A tryptophan lies on the open face of a beta sheet in our target, N-acetylglutamate synthase from Eggerthellaceae (possibly just one domain of it). Around it are a leucine, threonines, histidines and an arginine, and across this surface a 71-residue minibinder lays two helices. Every structure and outcome here is a model's prediction, and experiments might show something different.

Target sequence: MSYDGRTFISKENSSNGEVDGRTKFHYRQNGSTVWAHYEGGDIVRGSLLGTADEQGNLHFCYHHLNVAGQVRAGECWSRPTKRADGKLRMNETWRWFNGDRSEGSSIVEEE

Starting binder: SRPMTEAEFKEVYRIMKERLAYILEQAKKRMKEAGIKDLAEKAALIDRLFDENMEELMEQVEEVREAAAAQ

Co-folded model of the target and the binder:
Amino acid sequence: MSYDGRTFISKENSSNGEVDGRTKFHYRQNGSTVWAHYEGGDIVRGSLLGTADEQGNLHFCYHHLNVAGQVRAGECWSRPTKRADGKLRMNETWRWFNGDRSEGSSIVEEE
Amino acid sequence: SRPMTEAEFKEVYRIMKERLAYILEQAKKRMKEAGIKDLAEKAALIDRLFDENMEELMEQVEEVREAAAAQ
């Protein structure tokens, strides 16, 4: 399974998160290395970088610039499940690195 | 092509984390030094730094993979 060239859209996020349903993620992959950029809604620009195991489980770190001019950084564990139409749904838990240790969960789905 | 071992996953992720932190630090430094206030300019700088660092990152990942394969 490869994430290369797939686009995801945010469907759910904890209320303390900044990503919402207007945010799109553009994934790339080479071997076990995954990266993406994302934008939309309150996200001016974001980037993520991480690893994929053979089941497609992701562990990545990220940063993004929000519309308030702040930069957030954190990490995410993202687990794939297949929808009835064969497209991917990612179940995610995330946390910020910045010492206040905000944590949350989210769902993104393949567009 | 061969599956990564747990040791490889840990080392590769450590390198990725360090690289992303470096990108962020360099972006903050350049924004401050150049007085960049505009969000679009900030985003473009972060993108350029990310792109500039991806080639070296991929080389570092390949080095970890090659070293592990030699053991």

Each step makes substitutions in the incumbent, the best binder so far, and is judged against it.

Step 1, M16F+A40E, likely makes the binder much looser. M16, in the first helix, lies across the target's T33, L49, G50 and T51. F16 keeps only L49 of these and reaches C61, while E40, in the second helix, finds no steady partner. A rigid ring may fit this patch less well than a flexible methionine. We keep the starting design.

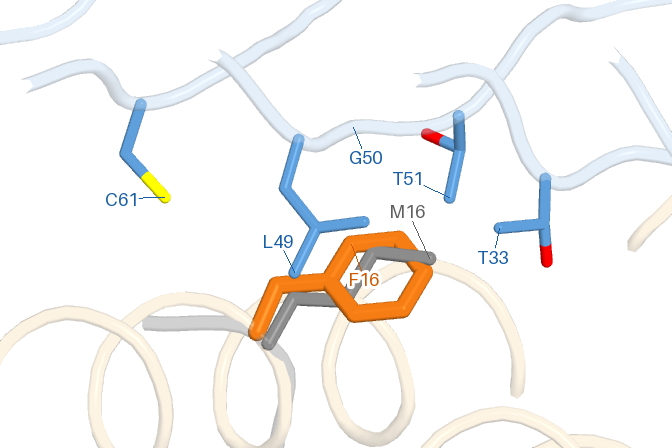
M16F near target T33, L49, G50, T51 and C61, with the old side chain gray, the new one orange and the target's residues blue. Here and below, any dashes link polar atoms that lie close in one sampled model; the text counts only contacts that most of the models share.

Step 2 is Y13F+M58L, and the modelled complex appears less stable than the incumbent. F13 still rests against the target's H59, F60 and C61, but without the hydroxyl it loses the hydrogen bonds to H59 and E75. In the second helix, L58 keeps target T33 and gives up W35. Either loss could matter, and the pair is set aside.

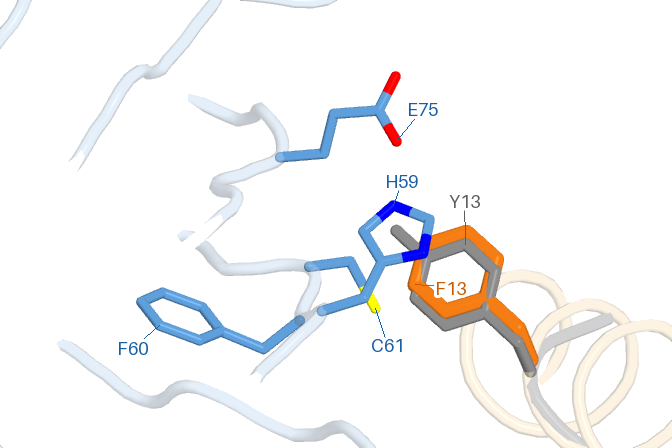
Y13F beside target H59, F60, C61 and E75.

Step 3, M16F+Q26E, is flagged for a possible large loss of predicted affinity. This time F16 retains the methionine's partners, and position 26 has no steady contact before or after. Elsewhere, binder M4 leaves target S32 and binder M54 leaves target L49. Suspicion falls on F16, shared with step 1, though its own contacts here do not explain the loss.

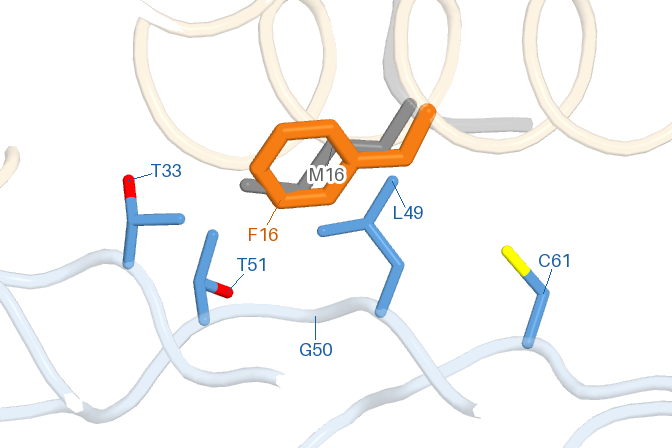
M16F among target T33, L49, G50, T51 and C61.

Step 4 introduces A40E+A43G, and the computed affinity improves. E40 now grazes the target's V44, while G43 only brushes R45 and L65, where alanine sat against R45. Farther along the second helix, F50 gains target L49 and D51 forms a hydrogen bond to target H37. Removing a methyl group may let the helix settle onto the sheet, but neither substitution is isolated. Both enter the incumbent.

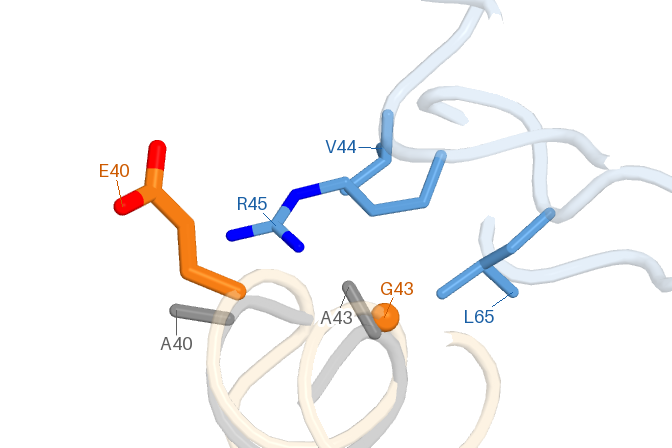
A43G and A40E near target V44, R45 and L65.

Step 5 is D47Q+D51L, and my guess, following the prediction, is that it greatly weakens binding. In the incumbent, D47 forms a salt bridge with the target's R45 and D51 bonds to its H37. Glutamine lacks the charge, and leucine's side chain cannot hydrogen bond. The variant cannot be placed reliably, which suggests that at least one aspartate helps to position the helix.

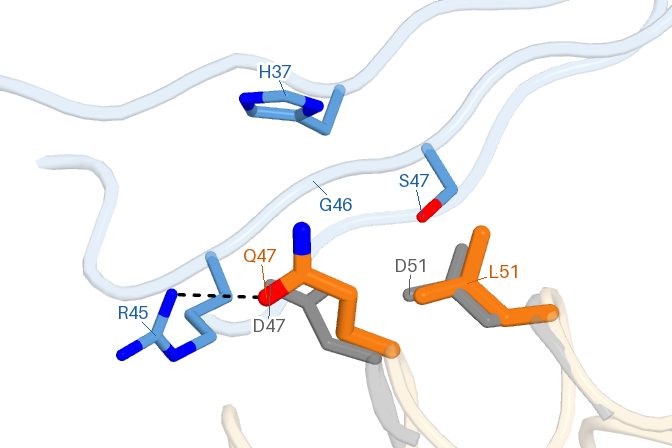
D47Q and D51L with target H37, R45, G46 and S47.

Step 6 applies Y13F+M58L to the current incumbent. Should the binder carry this pair, its affinity is expected to rise. F13 again gives up the hydrogen bonds, but lies against the target's E75 as well as H59, F60 and C61. Position 58 moves from target W35 to T33, and binder L20 trades target H63 for L49. The contacts do not fully explain the reversal from step 2, but a substitution's value can evidently depend on its background. Both changes join E40 and G43.

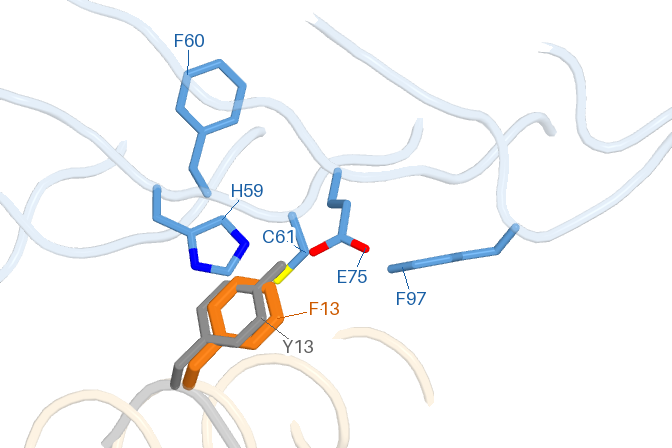
Y13F with target H59, F60, C61, E75 and F97.

Step 7, F9M+M16S, likely makes a looser binder. In the first helix, M9 keeps the target's D53 but loses T51, and the short S16 reaches only L49, abandoning T33, G50 and T51. Less nonpolar surface covers the sheet, a plausible reason for the decline. The incumbent stays.

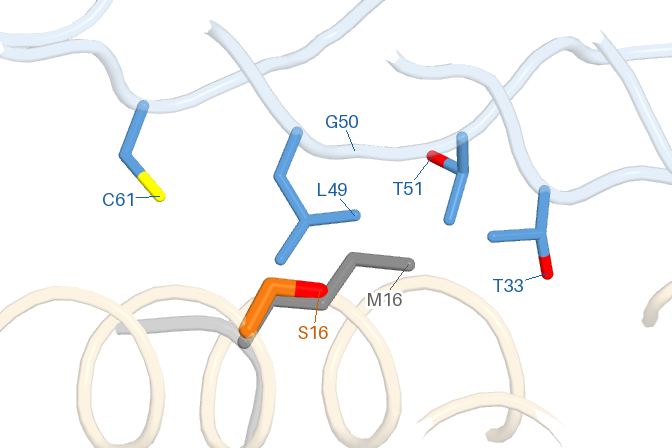
M16S near target T33, L49, G50, T51 and C61.

Step 8 is G43Q+L58Y, and the predicted complex appears far less stable. Q43 presses against the target's V44 and R45, and the salt bridge that E40 makes with R45 in the incumbent disappears. Y58 loses target T33 and finds no steady replacement. Binder M16 also loses T33, and binder I46 loses target H63. The added bulk may be prying the second helix away.

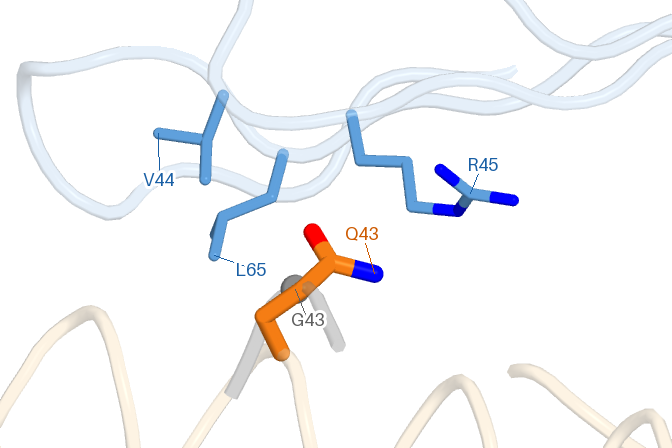
G43Q beside target V44, R45 and L65.

Step 9, P3N+V61H, raises a flag for a possible large drop in modelled affinity. P3, in the binder's opening loop, rests against target E54, while V61, in the second helix, just skims target T33. The variant has no dependable placement, and these modest contacts do not explain so large an effect.

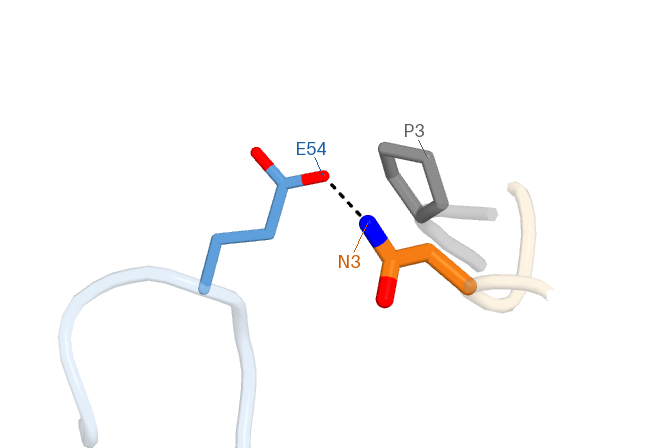
P3N next to target E54.

Step 10 brings in L24Q+L57E, and predicted affinity is roughly conserved. Q24 keeps the leucine's contacts with target H63 and V71 and adds a hydrogen bond to H63. E57 still lies against target L49. Long polar side chains can pack through their carbon stems, which may explain the tolerance. With no clear gain, the pair is not carried forward.

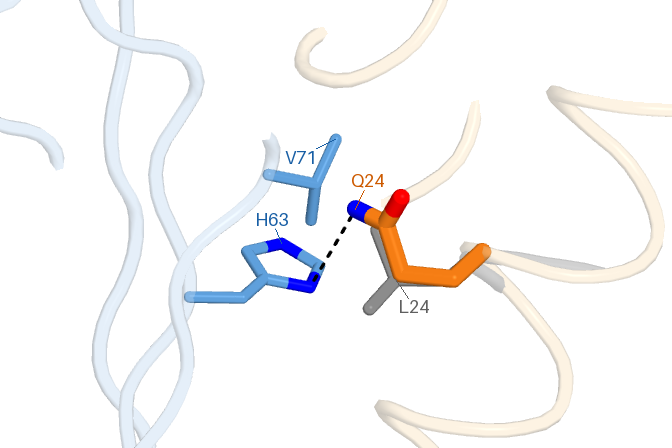
L24Q with target H63 and V71.

Step 11 is F50H+V61T, and from the model I would guess that binding weakens sharply. F50 spans the target's W35, H37, S47 and L49. The smaller, more polar H50 loses W35 and L49 and makes only glancing contact with H37, S47 and H63. T61 skims target T33 just as valine does, so the lost hydrophobic packing at position 50 is the likelier cause.

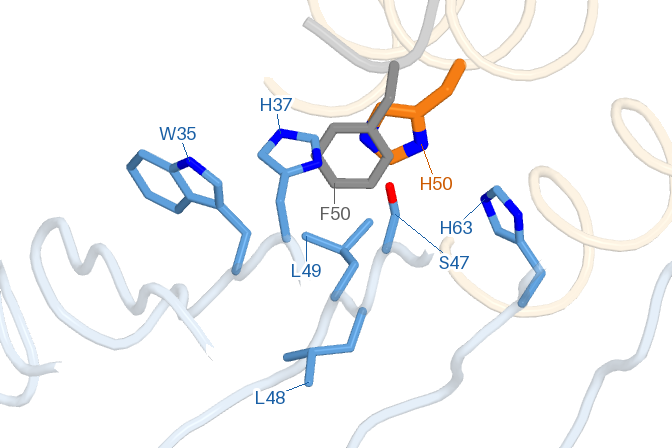
F50H among target W35, H37, S47, L48, L49 and H63.

Step 12 is L39I+F50Y, and should the binder carry it, affinity is predicted to fall steeply. I39 keeps the target's L65 and exchanges V67 for V44. Y50 contacts target H37, S47 and H63 but, like histidine, leaves W35 and L49. Both steps include a second change, yet together they suggest that this spot prefers a wholly nonpolar ring.

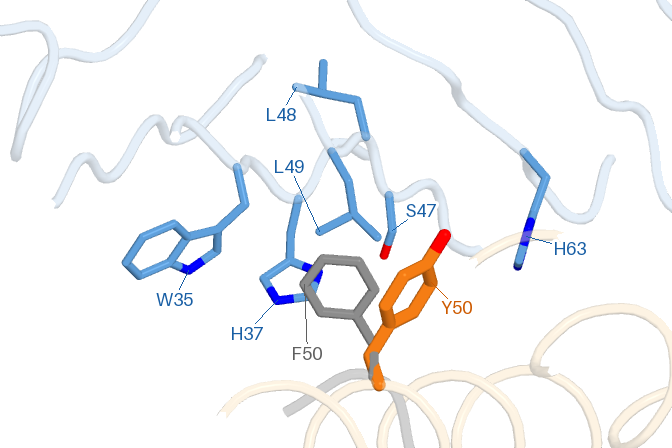
F50Y among target W35, H37, S47, L48, L49 and H63.

Step 13, F13Y+M16S, likely makes the binder far looser than the incumbent. Y13 regains a hydrogen bond to the target's E75 but loses C61. S16 again touches only target L49, and binder L20 shifts from L49 to target H63. The restored bond apparently cannot offset the thinner packing.

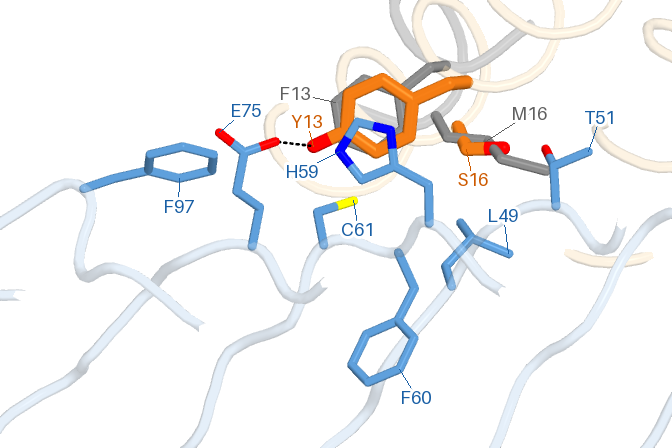
F13Y and M16S with target L49, T51, H59, F60, C61, E75 and F97.

Step 14 is E40L+I46T, and the computed complex appears less stable. L40 cannot keep the salt bridge to target R45 and has no steady partner. Where I46 rests against target H63, T46 hydrogen bonds to target T33. The whole binder sits differently, so this bond belongs to another arrangement and is no simple local gain.

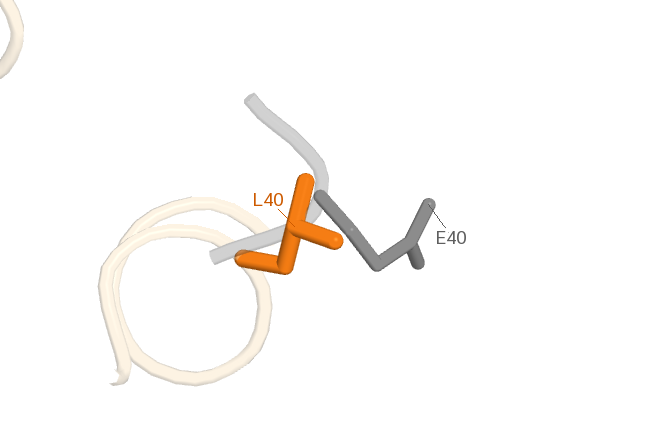
E40L, with the old binder laid onto the new pose and no target residue close enough to be drawn.

Step 15, F9L+K42Q, is flagged for a possible loss of predicted affinity. L9 keeps the target's T51 but not D53, and binder V12 also loses T51. Q42 brushes target L65 much as lysine does. Read alongside step 7, this suggests that the phenyl ring at position 9 spans a stretch that methionine and leucine only partly cover.

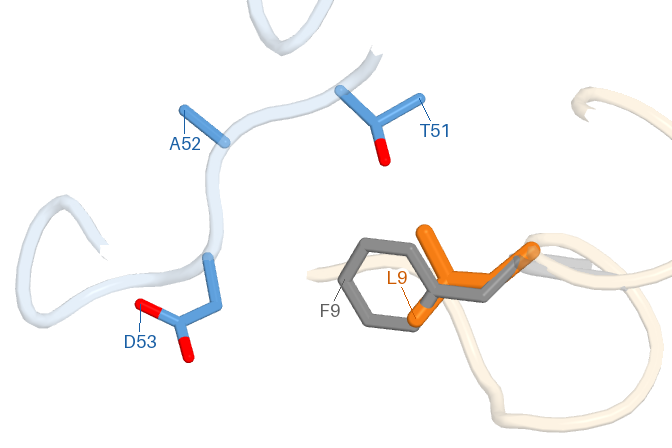
F9L near target T51, A52 and D53.

Step 16 introduces G43Y+M54L, and modelled affinity is severely compromised. Y43 lies against the target's V44, away from the R45 and L65 that glycine brushes. L54 keeps target W35 but loses L49, and the binder adopts a different pose. As in step 8, a large residue at position 43 may leave the helix too little room.

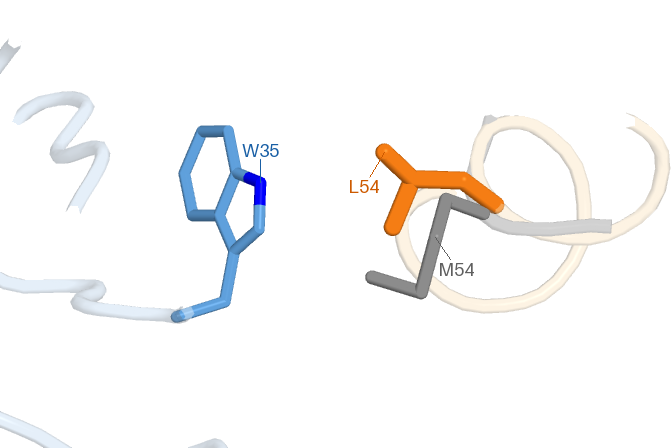
M54L beside target W35, with the old binder laid onto the new pose.

Step 17 is F13L+L57P, and my reading of the prediction is that binding becomes much weaker. Leucine removes the ring that covers target H59, F60, C61 and E75. Proline replaces a leucine that touches target L49, and it tends to break helices because it cannot donate a backbone hydrogen bond. No trustworthy complex emerges, so we cannot apportion the effect.

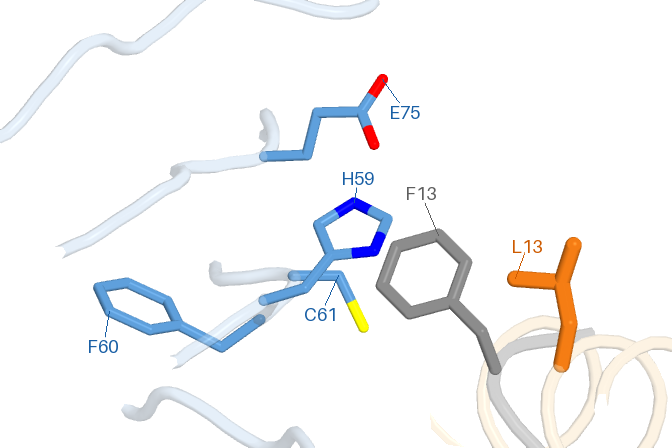
F13L with target H59, F60, C61 and E75, the variant laid onto the earlier design's pose.

The best design is therefore that of step 6, carrying Y13F+A40E+A43G+M58L. It is predicted to bind far better than the start, with a confidently modelled interface.

Final binder: SRPMTEAEFKEVFRIMKERLAYILEQAKKRMKEAGIKDLEEKGALIDRLFDENMEELLEQVEEVREAAAAQ

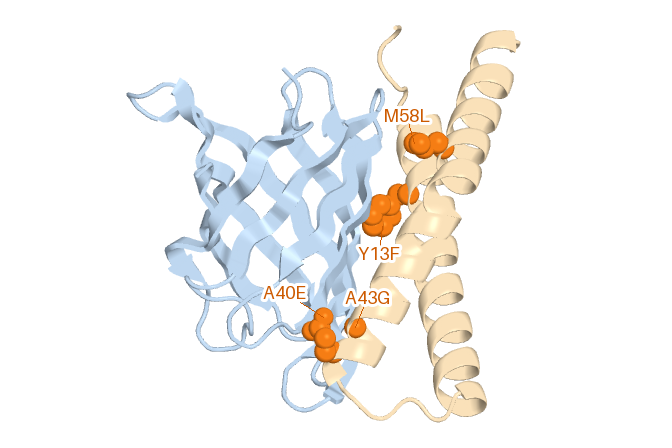
The whole final complex, with the target pale blue, the binder pale orange and the side chains that differ from the start as orange spheres.

What does this target want? Since substitutions came in pairs, preferences at single positions remain inferences. The predictions favor a nonpolar core over the target's W35 and L49, supplied by binder F50, M54, M16 and L20. Along the first helix they favor a flexible methionine at 16, phenylalanine at 9 over target T51 and D53, and an aromatic ring at 13 over target H59, F60 and C61. F13 and L58 are favored together only once E40 and G43 are present.

Along the second helix, the predictions favor acidic side chains at 40 and 47 facing target R45, a hydrogen bond acceptor at 51 for target H37, and very little bulk at 43. Binder positions 24 and 57 appear to tolerate long polar residues. The changes to avoid are a polar ring at 50, phenylalanine or serine at 16, large residues at 43, removal of both aspartates at 47 and 51, and probably proline within the second helix.